# Minibinder substitutions against holo-[acyl-carrier-protein] synthase

The target was holo-[acyl-carrier-protein] synthase from unclassified Candidatus Arthromitus.

Target sequence: MIIGIGCDILEICRVESLLEYKGFLNKYFTDNEIYMFNTQKNKKKYVNKIASNLCVKEAFFKSISSSHKLKNFKFKDVEVLRYEDGRPYLNLLNGLKQLNNNVSITISNERDYVVSFIILEN

Starting binder: HLDEEIKELAAYMREHLSRGQQVEAAGDFILAQLKKLGIDSEEEGLALIREIVEKIMAGFRPYLSEEEFRILQGLLMQHGKSVVEDYIAEKAAQ

In silico complex, binder last:
Amino acid sequence: MIIGIGCDILEICRVESLLEYKGFLNKYFTDNEIYMFNTQKNKKKYVNKIASNLCVKEAFFKSISSSHKLKNFKFKDVEVLRYEDGRPYLNLLNGLKQLNNNVSITISNERDYVVSFIILEN
Amino acid sequence: HLDEEIKELAAYMREHLSRGQQVEAAGDFILAQLKKLGIDSEEEGLALIREIVEKIMAGFRPYLSEEEFRILQGLLMQHGKSVVEDYIAEKAAQ
């Protein structure tokens, strides 16, 4: 049964501006995510990967926003990672771990924008 | 001999390197193999990184939970793909 849906769209250049703020990455992303961003030596790909992960996190929190049981979580409680074949997935941490098999995500990007969708099931 | 080299690399990574350093070391090894073998196509490069990462991960398997294994494998593959893409692009620009 679908219990939540989230969608977010994000302009990629916004991430370039956010990177000017010291501590932005460490506030919103886990070490594993930062390791993944750092695998992208091309700056455009680096920024795109960060934008994709941020967009998914925003969509995820929208998908749970109507639930009183699933509140008071931080962006770092959610990791956006890639399987060995490149497909994206969520690795939910701490109090969110119980949802790890209940979330489906998709990411699409175009030159200037990223969009993501999340379906939360039970 | 490549299998033995990868076994030694995996043991060194596991015993001496942080996760970020492990990802970088795997990428450096992959780049060295691309140059050594004269790989000049993305398809051959991707086949090579799948083989190398599979063997590195075999060396980690007894020491990682299923979650840790999946995360490291994903990181190594992402880095290997980036290394191949950059290498092929640089070679084409010459």
């Amino acid at each position: 049964m679908i219990i939540g849906i989230g969608c977010d769209i994000l302009e990629i250049c916004r991430v370039e501006s956010l990177l000017e703020y010291k501590g932005f990455l460490n506030k919103y992303f886990t070490d594993n995510e930062i390791y993944m961003f750092n695998t992208q030596k091309n700056k455009k790909k680096y920024v795109n990967k960060i934008a994709s992960n941020l967009c998914v996190k925003e969509a995820f929190f929208k998908s749970i926003s109507s639930s009183h049981k699933l509140k008071n979580f931080k962006f770092k409680d959610v990791e956006v990672l890639r399987y060995e074949d490149g497909r994206p997935y969520l690795n939910l941490l701490n109090g969110l771990k119980q949802l790890n098999n209940n979330v489906s995500i998709t990411i699409s990007n175009e030159r200037d924008y990223v969009v993501s969708f999340i379906i939360l099931e039970n | 001999h490549l299998d033995e080299e990868i076994k030694e690399l995996a043991a060194y990574m596991r015993e001496h390197l942080s996760r970020g350093q492990q990802v970088e070391a795997a990428g450096d090894f992959i780049l060295a193999q691309l140059k050594k073998l004269g790989i000049d196509s993305e398809e051959e490069g991707l086949a090579l990184i799948r083989e190398i990462v599979e063997k590195i991960m075999a060396g980690f398997r007894p020491y990682l939970s299923e979650e840790e294994f999946r995360i490291l494998q994903g990181l190594l593959m992402q880095h290997g793909k980036s290394v191949v893409e950059d290498y092929i692009a640089e070679k084409a620009a010459q």

All structures and binding effects described here were computed, and none has been tested by experiment.

## 1. p.Glu67Tyr

Glu67, in the binder's helix 4, hydrogen-bonded to Asn91 on a target strand. With tyrosine there, predicted binding was much weaker, so the starting design remained the parent. The mutant could not be placed reliably on the target. A bulky ring may have been a poor replacement for a carboxylate that accepted a hydrogen bond.

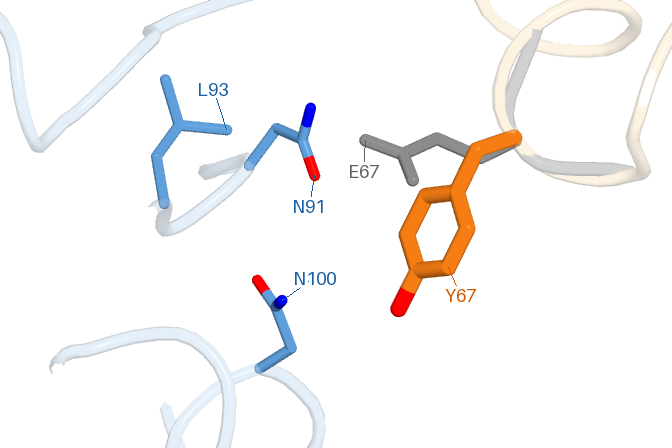
Substitution p.Glu67Tyr, overlaid on the parent's pose near target Asn91, with the old side chain gray, the new one orange and target residues blue. These views use one predicted model apiece and draw its polar contacts as dashes; only those that persist from model to model count as bonds in the text.

## 2. p.Glu24Leu

In binder helix 2, Glu24 formed a salt bridge with the target's loop residue Lys41. Leucine was predicted to be severely damaging and was discarded. No dependable complex emerged, possibly because a hydrocarbon side chain left the lysine without its charged partner.

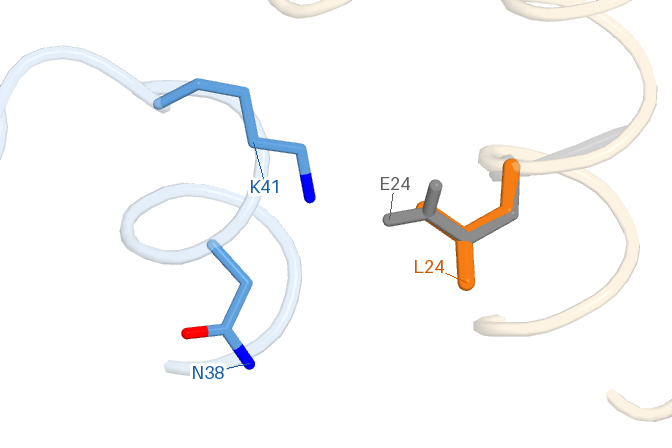
Substitution p.Glu24Leu, overlaid on the parent's pose beside target Asn38 and Lys41.

## 3. p.Arg19Leu

Arg19, also in binder helix 2, lay against Tyr35 on a target helix. The leucine mutant had far weaker predicted binding and was dropped. Its binding mode was uncertain, but arginine's reach and flat, charged tip may have suited the aromatic ring.

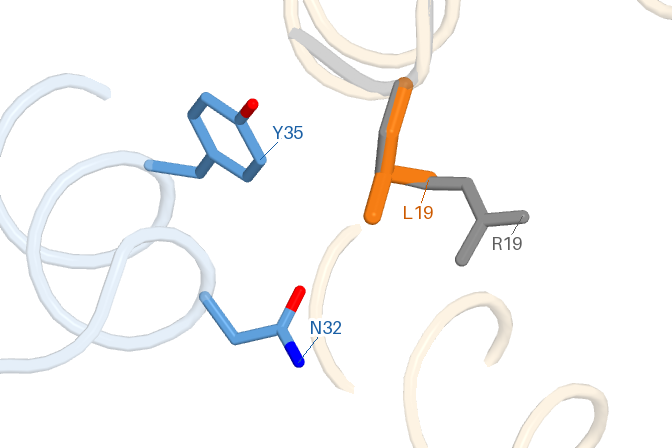
Substitution p.Arg19Leu, overlaid on the parent's pose near target Asn32 and Tyr35.

## 4. p.Lys81Arg

Lys81 in binder helix 4 only grazed the target loop of Glu84, Asp85 and Gly86. Arginine made predicted binding much stronger, and this mutant became the parent. Arg81 hydrogen-bonded to the Glu84 backbone and rested against Asp85. Its longer, broader side chain probably engaged a loop that lysine had scarcely reached.

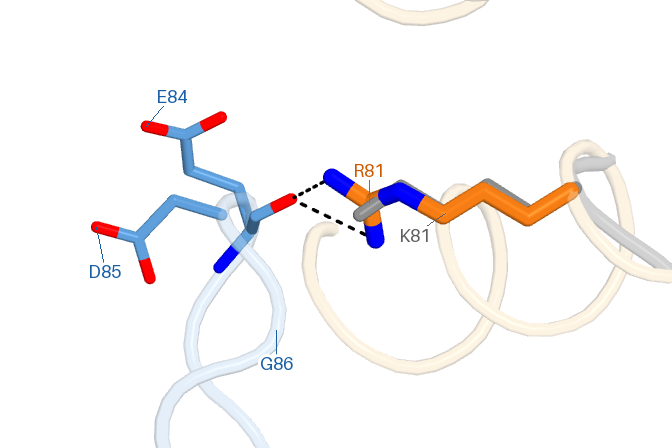
Substitution p.Lys81Arg beside target Glu84, Asp85 and Gly86.

## 5. p.Arg50Ile, p.Arg81Gln and p.Glu85Met

Arg50 in binder helix 3 paired with target Glu84, Arg81 held the same loop, and binder Glu85 formed a salt bridge with target Lys45. Together, the substitutions were predicted to be highly damaging and were rejected. The model gave no trustworthy pose. Removing three interface charges was a plausible cause, though their individual effects could not be separated.

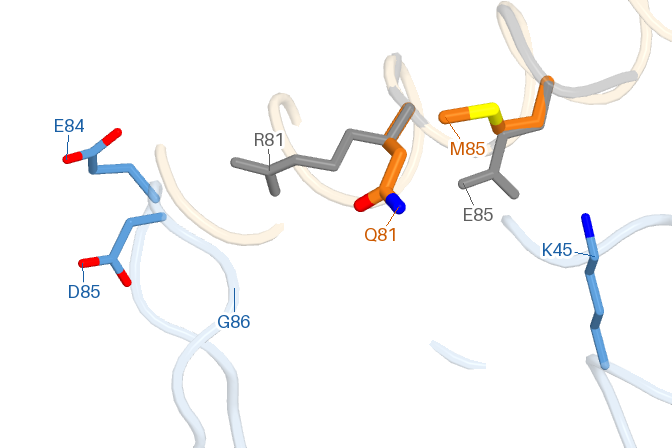
Substitutions p.Arg81Gln and p.Glu85Met, overlaid on the parent's pose near target Lys45, Glu84 and Asp85.

## 6. p.Ser82His

Ser82 in binder helix 4 hydrogen-bonded to the backbone of target Thr39. Predicted binding became much weaker with histidine, and serine stayed. The mutant's placement was unreliable. Such a close approach to the target backbone may have left little room for a ring.

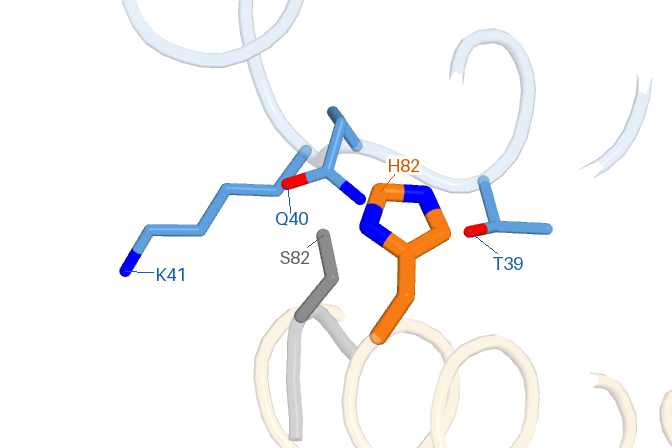
Substitution p.Ser82His beside target Thr39, Gln40 and Lys41.

## 7. p.Gln78Asp

Gln78 in binder helix 4 touched target Met36 and Arg82 and hydrogen-bonded to Lys49. Aspartate was predicted to be very damaging and was not kept. No convincing pose was found. Although its charge complemented the basic residues, aspartate may have been too short to reach them, and it is also a poor helix former.

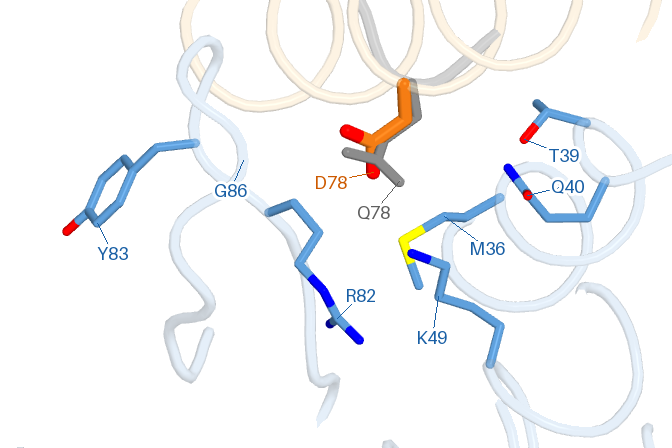
Substitution p.Gln78Asp, overlaid on the parent's pose near target Met36, Lys49 and Arg82.

## 8. p.Glu67Arg

This substitution reversed the charge of binder Glu67, the hydrogen-bond partner of target Asn91. Predicted binding was far weaker, leaving the parent unchanged.

Arg67 formed a salt bridge with target Glu79 and still touched Asn91, but contacts shifted along the helix. Binder Gln78 lost its bond to Lys49, and binder Asp86 lost its salt bridge with Lys45 while coming to rest on Lys41. Binder Ser82 switched from the Thr39 backbone to that of Lys41, and binder His79 bonded to the Thr39 backbone instead. The new ion pair apparently did not compensate for this rearrangement.

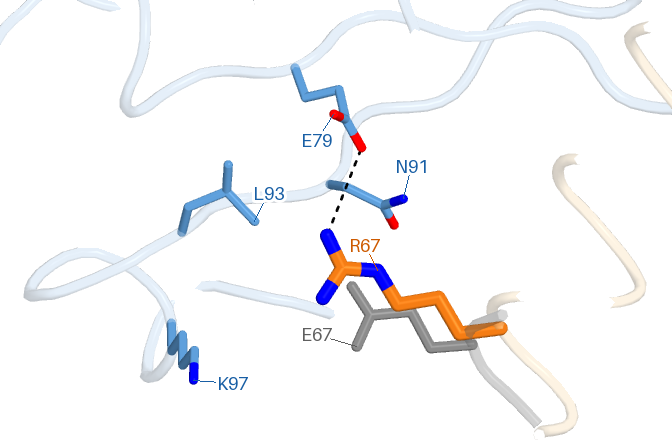
Substitution p.Glu67Arg near target Glu79 and Asn91.

## 9. p.Arg19Phe, p.Leu75Ile and p.Met77Leu

Binder Arg19 and Leu75 both contacted target Tyr35, Leu75 also met Met36, and binder Met77 leaned on Glu84. The combination gave much weaker predicted binding and was set aside. Its pose was unresolved. Reshaped packing around Tyr35 may have contributed, but no single substitution could be blamed.

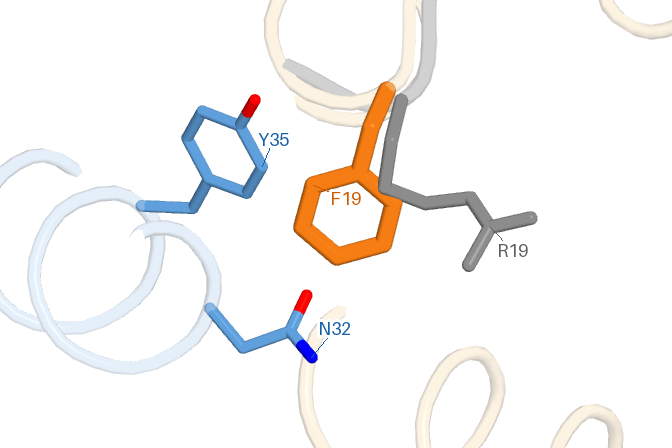
Substitution p.Arg19Phe, overlaid on the parent's pose near target Asn32 and Tyr35.

## 10. p.Arg70Tyr

Arg70 in binder helix 4 lay against the target's strand residues Tyr83 and Tyr89. Tyrosine was predicted to be strongly damaging, so arginine was retained. The mutant had no credible binding mode. A flexible cation may have fitted these two rings better than a third, rigid ring could.

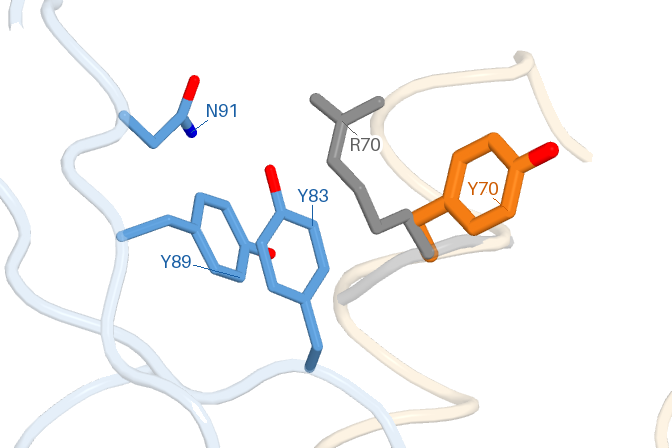
Substitution p.Arg70Tyr near target Tyr83, Tyr89 and Asn91.

## 11. p.Arg19Gln, p.Ser82Asn and p.Glu85Asp

In the parent, these binder residues contacted target Tyr35, the Thr39 backbone and Lys45, respectively. Predicted binding was far weaker, and none of the substitutions was carried forward. No reliable complex was obtained. Positions 19 and 82 had each proved sensitive alone, making them plausible but unconfirmed causes.

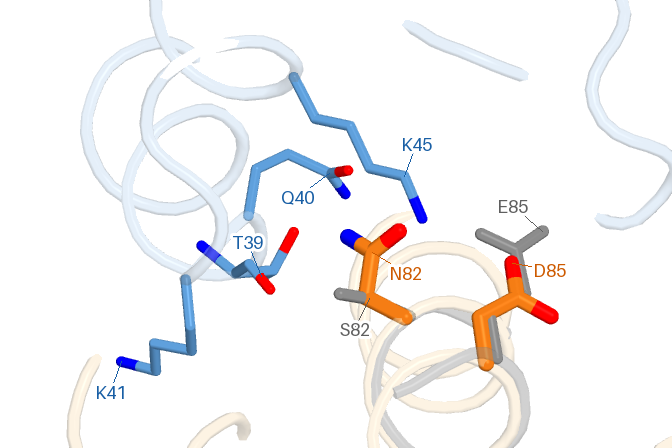
Substitutions p.Ser82Asn and p.Glu85Asp, overlaid on the parent's pose near target Thr39 and Lys45.

## 12. p.Gln78Glu

Binder Gln78, which contacted target Met36, Arg82 and Lys49, was replaced by an acid of the same length. The substitution was predicted to be advantageous and entered the parent. Glu78 preserved the packing and turned the Lys49 hydrogen bond into a salt bridge, although binder Arg81 stopped touching target Asp85. The contrast with aspartate suggested that negative charge helped only with sufficient reach.

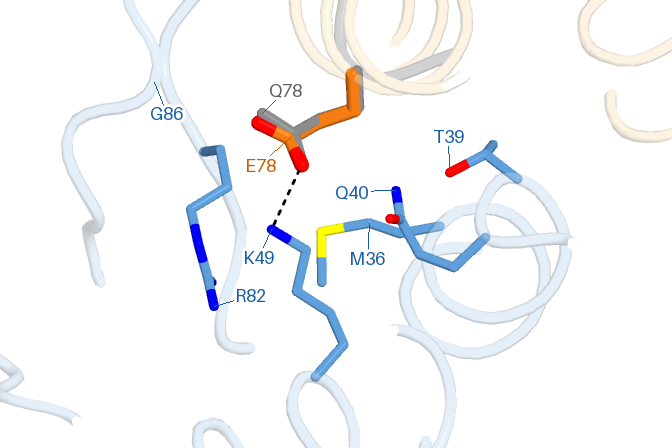
Substitution p.Gln78Glu near target Met36, Lys49 and Arg82.

## 13. p.Glu4Arg, p.His79Met and p.Ala89Glu

Binder Glu4 (helix 1) and Ala89 (helix 4) had no persistent target contacts, while His79 rested on target Thr39. Predicted binding was stronger, and all three substitutions passed into the parent. Arg4 still made no lasting contact, Met79 kept the Thr39 packing, and Glu89 added a salt bridge with target Lys45. That bridge offered a possible explanation, but no mutant isolated it.

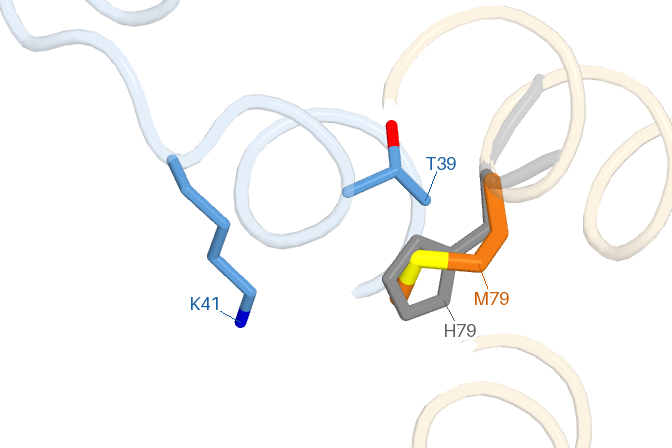
Substitution p.His79Met beside target Thr39 and Lys41.

## 14. p.Gln73Phe, p.Arg81His and p.Glu85Asp

Binder Gln73 touched target Glu84, Arg81 bonded to that residue's backbone, and binder Glu85 paired with target Lys45. The set was predicted to be tolerated, without a clear gain, so the parent stood. Phe73 still met Glu84, but His81 had no stable contact and Asp85 hardly reached Lys45. The contacts did not explain why these losses cost so little.

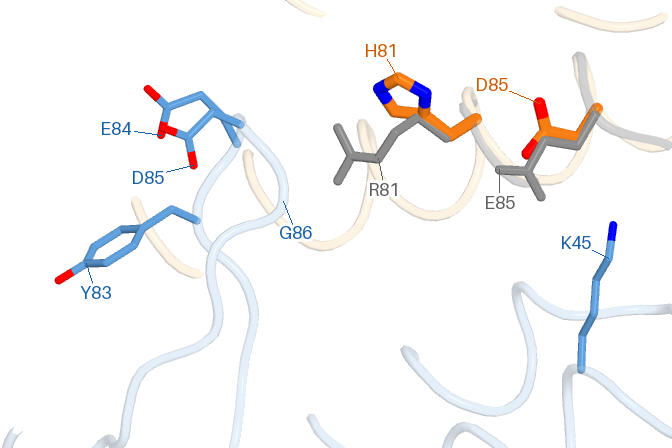
Substitutions p.Arg81His and p.Glu85Asp near target Lys45, Glu84 and Asp85.

## 15. p.Ser82Gln

Binder Ser82 still hydrogen-bonded to the target's Thr39 backbone. Glutamine gave weaker predicted binding and was not adopted. Gln82 pressed against Thr39 and Gln40 without that bond, and binder Glu89 lost its salt bridge with target Lys45. As with histidine, extra bulk may have displaced the helix.

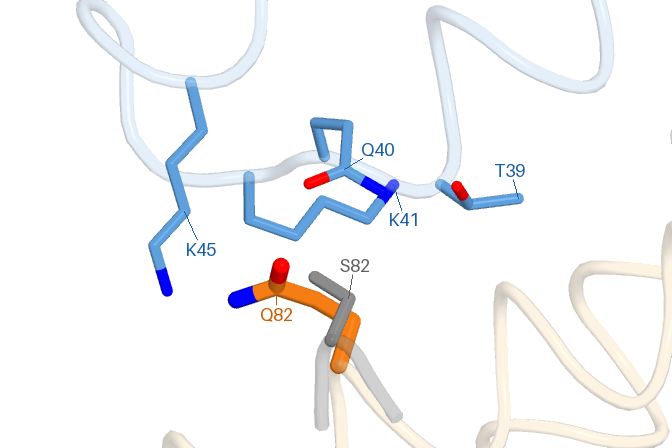
Substitution p.Ser82Gln near target Thr39, Gln40 and Lys45.

## 16. p.Arg81Tyr

The parent's Arg81 hydrogen-bonded to the backbone of target Glu84. With tyrosine, predicted binding was essentially unchanged, and arginine was kept. Tyr81 made a corresponding backbone bond and touched target Asp85, suggesting that this position did not require a positive charge.

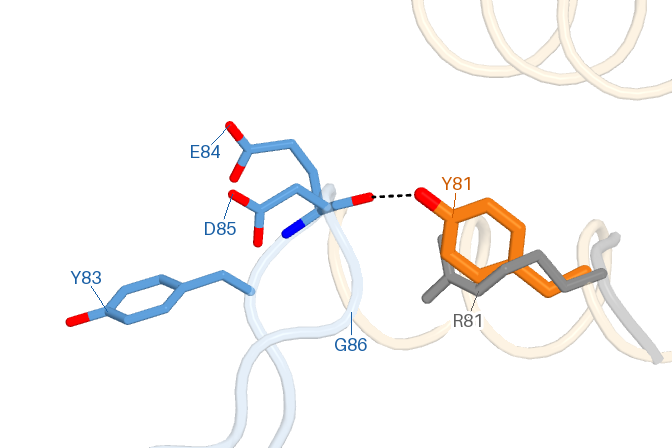
Substitution p.Arg81Tyr beside target Tyr83, Glu84, Asp85 and Gly86.

## Final design and what the predictions favored

The best design was mutant 13, carrying p.Glu4Arg, p.Gln78Glu, p.His79Met, p.Lys81Arg and p.Ala89Glu. Its interface was modeled with confidence, and its predicted binding was much stronger than the starting design's.

Final binder: HLDREIKELAAYMREHLSRGQQVEAAGDFILAQLKKLGIDSEEEGLALIREIVEKIMAGFRPYLSEEEFRILQGLLMEMGRSVVEDYIEEKAAQ

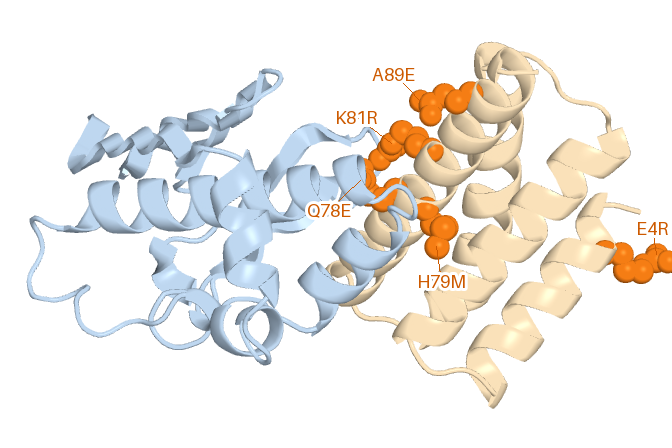
The final complex, with the target pale blue, the binder pale orange and side chains differing from the start shown as orange spheres.

Binder helix 4 carried most of the interface, supported by helix 2. The predictions favored acids facing the target's lysines: Glu24 at Lys41, Glu78 at Lys49, and Glu85, Asp86 and Glu89 around Lys45. They also favored binder Arg19 and Arg70 against target tyrosines, Glu67 at Asn91, and a small hydrogen-bonding serine at position 82. Hydrophobic binder residues Ile71 and Leu75 covered target Asn32, Leu81, Tyr35 and Met36, though neither was varied alone.

Binder position 81 was more permissive. Arginine was clearly preferred to lysine, but tyrosine served about equally well, as did histidine within a combined mutant.

The predictions argued against enlarging binder residue 82, shortening residue 78, reversing the charge at 67, or replacing the charged residues at 19, 24, 67 and 70 with hydrophobic or aromatic ones.